Interviewer: The target is the PDZ domain of the probable periplasmic serine endoprotease DegP-like from Buchnera aphidicola subsp. Schizaphis graminum: KNSVSLGDIYTGIEGADLSDCSLNGQKGVKIENIKLNTQASKIGFKKDDIIVEVNQKVINNLNDLKNILDSKPNILVFSVKRG

The starting antibody Fv, numbered sequentially along each chain, is: VH: QVQLVQSGAEVKKPGASVKVSCKASGYTFTDHNINWVRQAPGQGLEWMGWINPEQDRANYAQKVQGRVTMTADTSTSTAYMDLRSLRSDDTAVYYCARFSYDYDETQPSVWGQGTTVTVSS VL: DIVMTQTPLSLSVTPGQPASISCKSSQSQSLLVVGDALYWYLQKPGQPPQLLIYKASNRASGVPDRFSGSGSGTDFTLKISRVEAEDVGIYYCMQLGPKQNTFGQGTKVEIK

Co-folded model of the target and the binder:
Amino acid sequence: KNSVSLGDIYTGIEGADLSDCSLNGQKGVKIENIKLNTQASKIGFKKDDIIVEVNQKVINNLNDLKNILDSKPNILVFSVKRG
Amino acid sequence: QVQLVQSGAEVKKPGASVKVSCKASGYTFTDHNINWVRQAPGQGLEWMGWINPEQDRANYAQKVQGRVTMTADTSTSTAYMDLRSLRSDDTAVYYCARFSYDYDETQPSVWGQGTTVTVSS
Amino acid sequence: DIVMTQTPLSLSVTPGQPASISCKSSQSQSLLVVGDALYWYLQKPGQPPQLLIYKASNRASGVPDRFSGSGSGTDFTLKISRVEAEDVGIYYCMQLGPKQNTFGQGTKVEIK
């Protein structure tokens, strides 16, 4: 319901809708939707992935993700929980 | 200028522990992980783990999991690597290093000078 | 865990001739990367490693243009267009990952 487009957070990665997640003690950022043939789908995100780390920093919520992305890093390495 | 300065050489017996220090200067210590990499004589580089000083969180290579503890003291900008239950094949030069996802011309990869640890009976 | 495989492990090159080193990554299932977090280092005898190439293809400051990196995904190559005496040492590829960082086995480059 209160999802955020990844493209609004970081220019150049488009095609995913994101929300805060706290499921079974797992905090992170959930991929609510992913559009085919977008940068988000091309790098390998899938619906229901939970982003739990970026660049070796733990991500508990969208604010954590925004804080990392606001520094405009040249490389992003995402760790996700899938399935 | 960014520098990593390590503690001096150590000679240890099997079964002992060693704790190597790595003092950082020239940058905000909590902004970057410190990685530990070792190199046995005549061998390649082996990544051992990293410590995130901001989150006080470490990850270790599988081979050393259970024998190593990596810590950081933010008040002194110093990272530590404590390797326990030493064996002769732990003989190596131990490096601390700052790797950067966000390389720019002012902050390249930075390595300490290395600390030789010799484990012999 | 990620394994980085370099080939060849040793290379003996006539001065002025090219050299090529391959690095292949065993991908992690949960690794998603924007950019190629692949780096090349040269370790000269008795020294810590020095960064040559970052993000697979970008030369670090001060690195001569005879060094070039290429590749993406899991397959990467370092090329030296004309090997010089100062290029002797052990070359390593390294991948930064979400939880682990991994070096290849190294490629020793010698002048014959």

All structures and binding effects here are computed predictions, not measurements.

Light-chain L96 only grazes target V77. Does L96->H make the antibody bind better?

Designer: No, it is predicted to bind worse, so the start remains the running best. No reliable pose emerges to explain why.

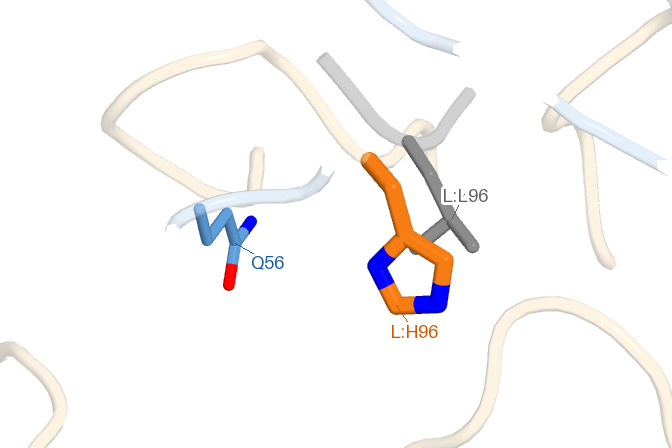
Light-chain L96->H near target Q56, with the old side chain gray, the new one orange and target residues blue. The close-ups each come from a single predicted structure, whose polar contacts are dashed; the text goes by what most predictions agree on, which may be fewer bonds.

Interviewer: Light-chain P98 rests against target V77 and S79. Should I expect P98->W to leave binding intact, or change it?

Designer: Expect a change, much for the worse. The pose is uncertain, but tryptophan may be too bulky here, or the loop may need proline's rigidity.

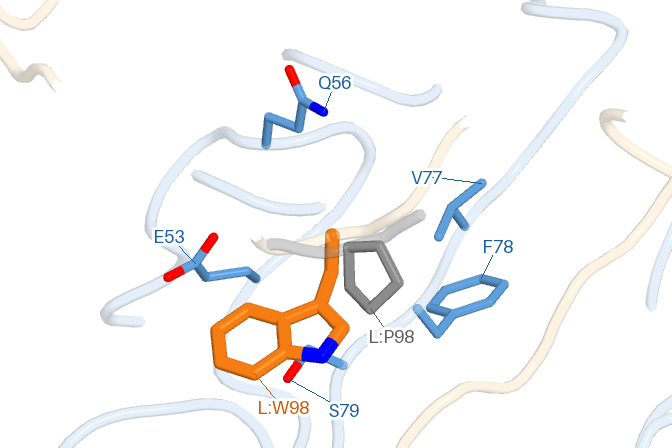
Light-chain P98->W with target Q56, V77 and S79.

Interviewer: Heavy-chain E54 and light-chain K99 form salt bridges with target K57 and E53, respectively. After heavy-chain E54->Q / light-chain K99->G, does the antibody bind more or less avidly?

Designer: Less avidly, the prediction says, with no dependable pose. Losing the charge pairs is a plausible cause, though neither replacement can be blamed alone.

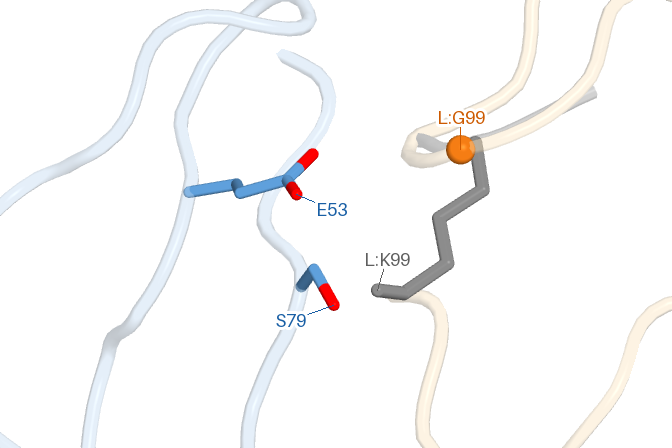
Light-chain K99->G with target E53 and S79.

Interviewer: Heavy-chain D102 touches target P73 and hydrogen-bonds to the target's N74 backbone, while light-chain A37 meets target I75. Does heavy-chain D102->T / light-chain A37->I improve binding?

Designer: No, predicted binding stays about the same, so neither is kept. T102 retains P73 but loses the hydrogen bond, and I37 only brushes target I75 and V77. Heavy-chain Y101 leaves V77, but new backbone bonds from its loop to target N74 and I75 may compensate.

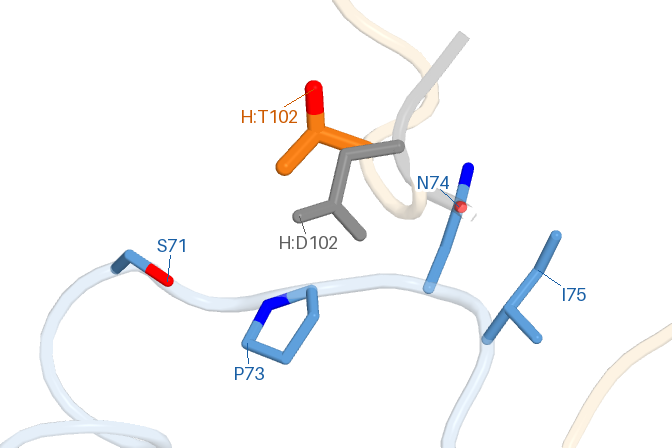
Heavy-chain D102->T with target P73, N74 and I75.

Interviewer: Heavy-chain D102->P / light-chain P98->E alters the contacts with target P73 and N74, and with V77 and S79. Should binding hold or change?

Designer: It is predicted to fall sharply, with no trustworthy pose. Adding a proline to one loop and removing one from another could distort either.

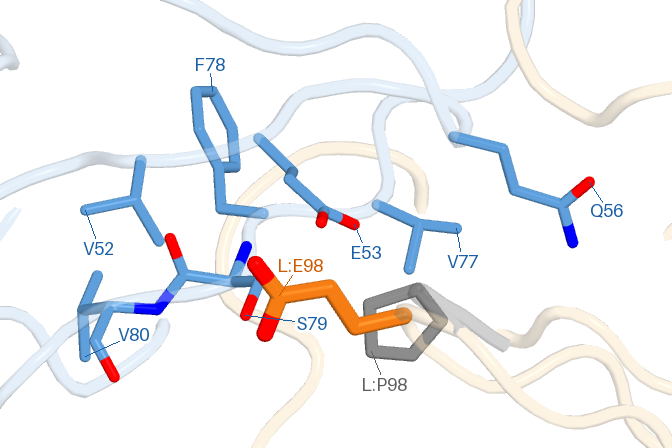
Light-chain P98->E, laid onto the earlier design's pose, with target E53, V77 and S79.

Interviewer: Heavy-chain Y101 lies against target N55, Q56, I75 and V77, and hydrogen-bonds to Q56. After Y101->F, is binding more or less avid?

Designer: More avid in the model, making this design the running best. Phenylalanine keeps all four neighbours without the hydrogen bond. The ring probably does the useful work, and burying a hydroxyl may cost more than its bond returns.

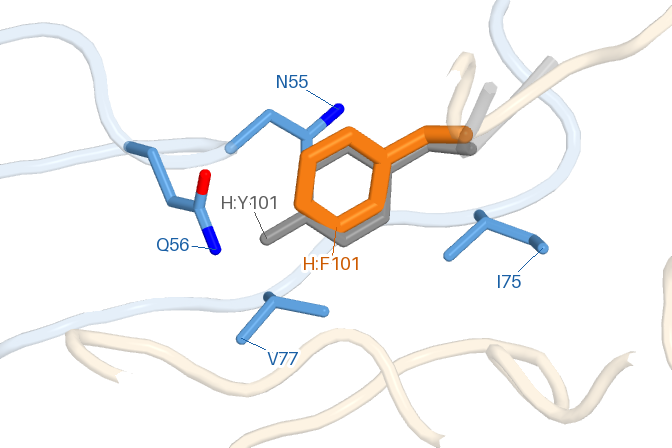
Heavy-chain Y101->F with target N55, Q56, I75 and V77.

Interviewer: Light-chain N101 also hydrogen-bonds to target Q56. Does N101->K strengthen binding?

Designer: No, computed binding is far worse. There is no reliable pose, but a long, charged lysine probably cannot stand in for a small amide in the crowded space around Q56.

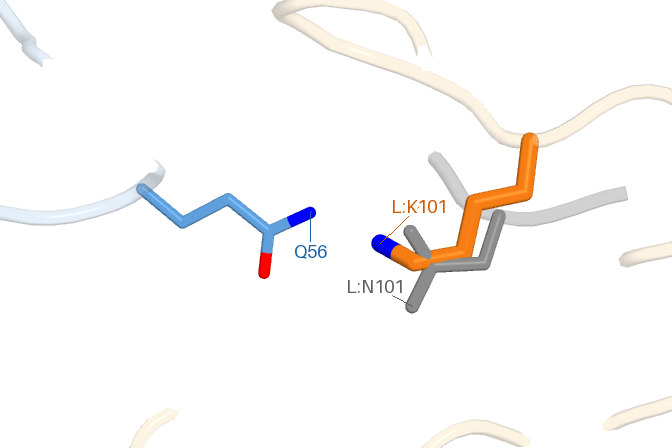
Light-chain N101->K with target Q56.

Interviewer: Light-chain S30 has no lasting target contact. Light-chain L32 touches target G44, F45 and V80, and makes backbone bonds with target I43 and F78. Should I expect S30->D / L32->I to change binding?

Designer: Yes, for the better by prediction, and both join the running best. D30 still has no stable partner. I32 loses the I43 bond, keeps the F78 bond and nestles against all five residues. Isoleucine's branching may suit this hydrophobic patch, though the pair's effects cannot be separated.

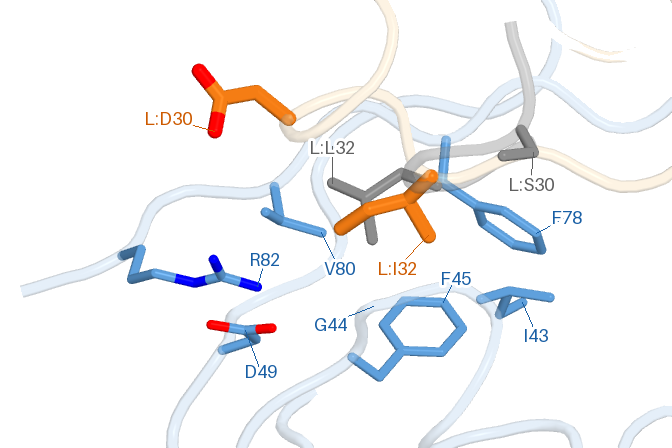
Light-chain S30->D / L32->I with target I43, G44, F45, F78 and V80.

Interviewer: Heavy-chain F101 covers target N55, Q56, I75 and V77. After F101->L, is binding tighter or weaker?

Designer: Far weaker, as modelled. Leucine reaches only N55 and I75. Heavy-chain W50 also loses its bond to Q56, and heavy-chain D102 lets go of target P73 and N74. The broad ring apparently supports the surrounding contacts too.

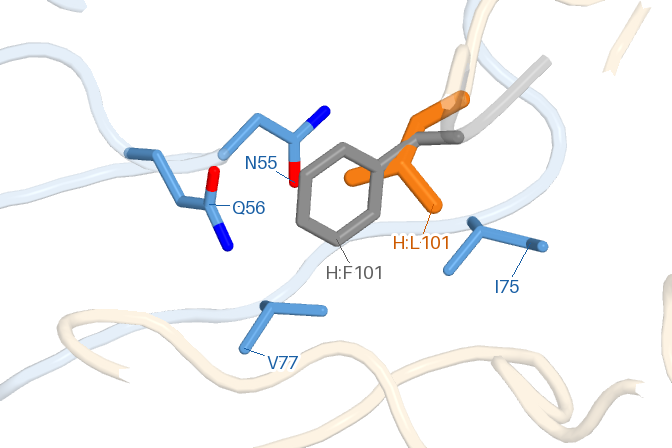
Heavy-chain F101->L with target N55, Q56, I75 and V77.

Interviewer: With F101 on that patch and D102 on target P73 and N74, does heavy-chain F101->Y / D102->Y help?

Designer: No, predicted binding is about level, and the running best stands. Y101 contacts target N55 and I75 and makes backbone bonds with N74 and I75. Y102 spreads over target S71, K72 and P73, hydrogen-bonding to S71. These gains may offset the lost ring contacts with target Q56 and V77.

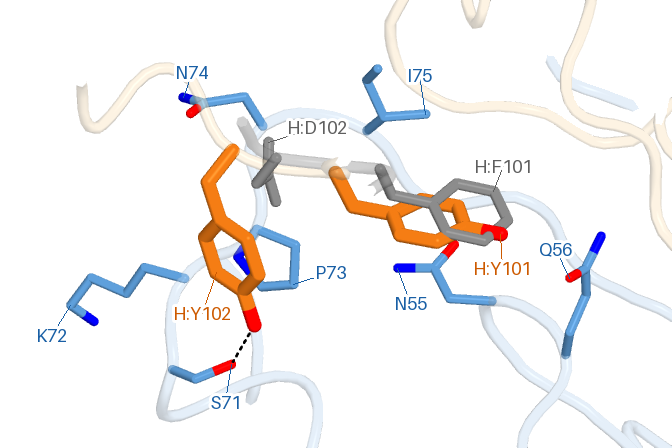
Heavy-chain F101->Y / D102->Y with target N55, S71, P73, N74 and I75.

Interviewer: Light-chain I32 fits against target I43, G44, F45, F78 and V80. Should I32->V leave binding intact?

Designer: Expect it to weaken. Valine keeps the backbone bond to F78 but no longer reaches G44 or V80. One carbon shorter, it probably underfills the patch.

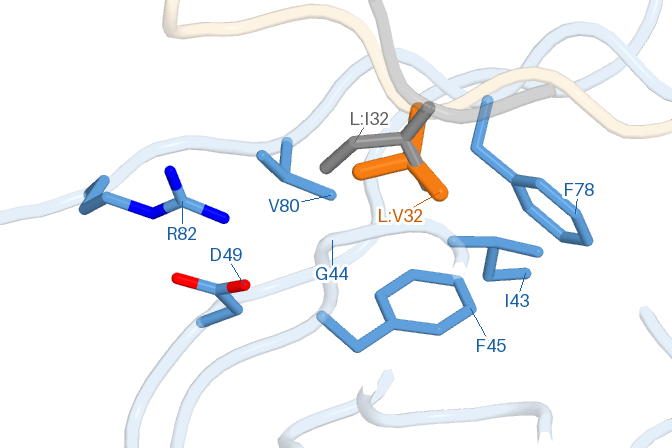
Light-chain I32->V with target I43, G44, F45, F78 and V80.

Interviewer: Light-chain L31 just skims target I43. After L31->V, does the antibody bind more or less avidly?

Designer: More avidly by prediction, giving a new running best. V31 itself only grazes target V77 and F78, and light-chain V34 loses target I13. However, backbone hydrogen bonds appear from light-chain Q29, D30 and P98 to target R82, V80 and Q56, respectively. Valine favors extended backbones, which may help align its loop with the target strand.

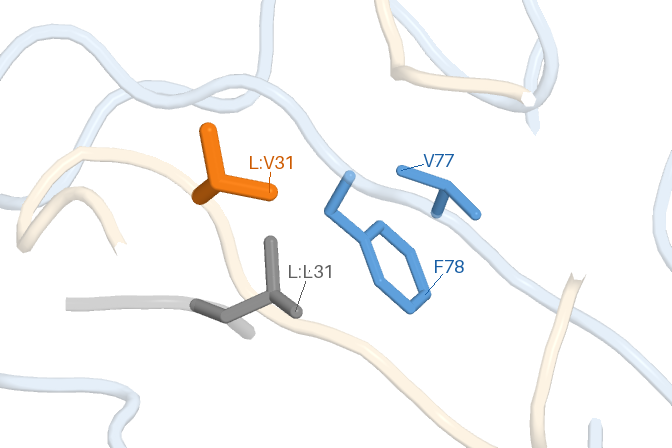
Light-chain L31->V with target V77 and F78.

Interviewer: Heavy-chain R57 forms a salt bridge with target E53, bonds to the target's Q56 backbone and leans on target V58. Does R57->Y improve binding?

Designer: No, computed binding is about the same, so arginine stays. Tyrosine hydrogen-bonds to E53 and still meets V58, suggesting that the charge is dispensable.

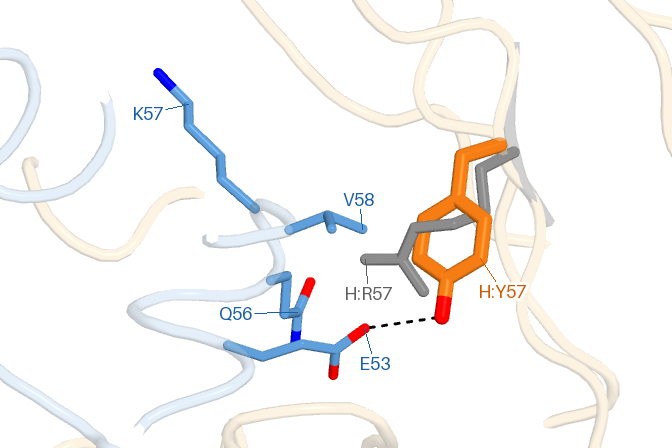
Heavy-chain R57->Y with target E53, Q56 and V58.

Interviewer: That arginine has the same contacts, while light-chain A37 now scarcely reaches target I75 and V77. Should I expect heavy-chain R57->V / light-chain A37->P to change binding?

Designer: Expect a change for the better, and both enter the running best. V57 keeps only target V58, while P37 settles against I75 and V77. Better nonpolar packing or a stiffer loop may outweigh the lost polar bonds, but neither replacement earns the credit alone.

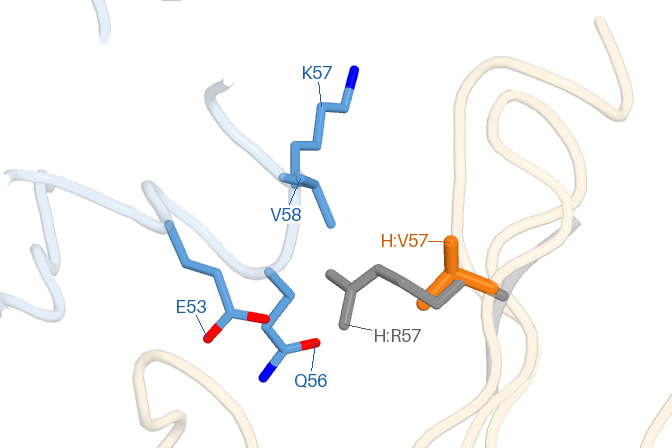
Heavy-chain R57->V with target E53, Q56 and V58.

Interviewer: Heavy-chain N33 hydrogen-bonds to target Q56. After N33->M, is binding more or less avid?

Designer: Apparently neither; predicted binding looks unchanged, and asparagine stays. Methionine lies against Q56, while heavy-chain E54 and Q55 lose their hold on target K57. Its packing, plus light-chain I32 regaining target V80, may balance the losses.

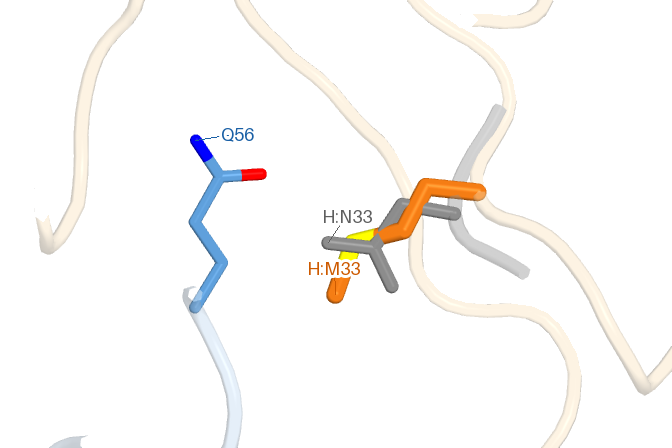
Heavy-chain N33->M with target Q56.

Interviewer: Heavy-chain F101 spans target N55, Q56, I75 and V77. Light-chain P98 touches target V77 and S79 and shares a backbone bond with Q56. Does heavy-chain F101->S / light-chain P98->Q improve binding?

Designer: No, it is predicted to be far worse. Q98 hydrogen-bonds to target E53 and the N55 and Q56 backbones, but S101 makes no lasting contact, and heavy-chain W50 and D102 lose their hydrogen bonds. That echoes the leucine design and suggests the missing ring matters, though losing proline may also hurt.

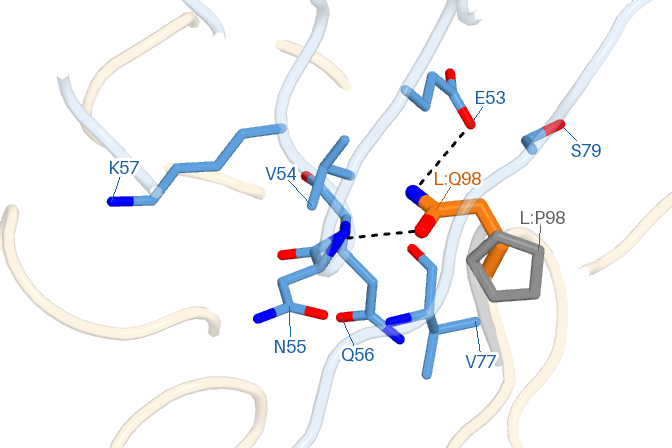
Light-chain P98->Q with target E53, N55, Q56, V77 and S79.

Interviewer: Which design comes out best overall?

Designer: The one carrying heavy-chain R57->V / Y101->F and light-chain S30->D / L31->V / L32->I / A37->P. It is predicted to bind far better than the start, with a confidently modelled interface: VH: QVQLVQSGAEVKKPGASVKVSCKASGYTFTDHNINWVRQAPGQGLEWMGWINPEQDVANYAQKVQGRVTMTADTSTSTAYMDLRSLRSDDTAVYYCARFSFDYDETQPSVWGQGTTVTVSS VL: DIVMTQTPLSLSVTPGQPASISCKSSQSQDVIVVGDPLYWYLQKPGQPPQLLIYKASNRASGVPDRFSGSGSGTDFTLKISRVEAEDVGIYYCMQLGPKQNTFGQGTKVEIK

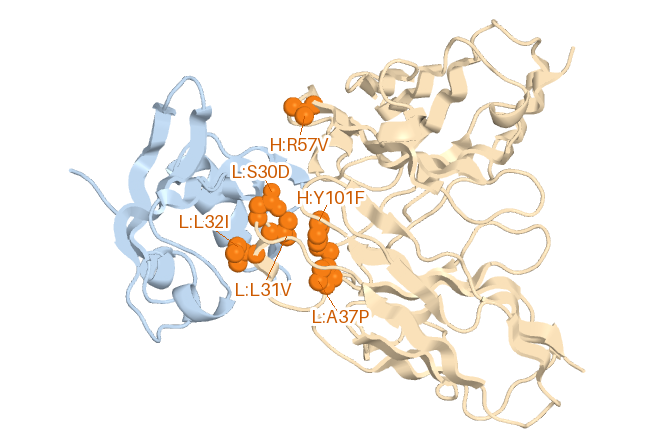
The whole final complex, with the target pale blue, the binder pale orange and side chains that differ from the start as orange spheres.

Interviewer: So what does this target want from a binder?

Designer: The predictions favor backbone pairing along the target strand from L76 to V80, supplied by light-chain D30, I32 and V34, with valine at light-chain 31. They also favor well-fitted nonpolar side chains. Light-chain I32 fills the patch by target F45 and F78, light-chain P37 and P98 cover target V77, and an aromatic ring at heavy-chain 101, preferably phenylalanine, spans target Q56 and I75.

Target Q56 is the polar hub, bonded by heavy-chain N33 and W50 and light-chain N101. Heavy-chain E54 pairs with target K57, whereas heavy-chain 57 appears not to need a charge.

The predictions argue against losing the ring at heavy-chain 101, shrinking light-chain I32, replacing light-chain P98, or putting histidine at light-chain 96 or lysine at light-chain 101. They also disfavor removing the charges of heavy-chain E54 and light-chain K99 together.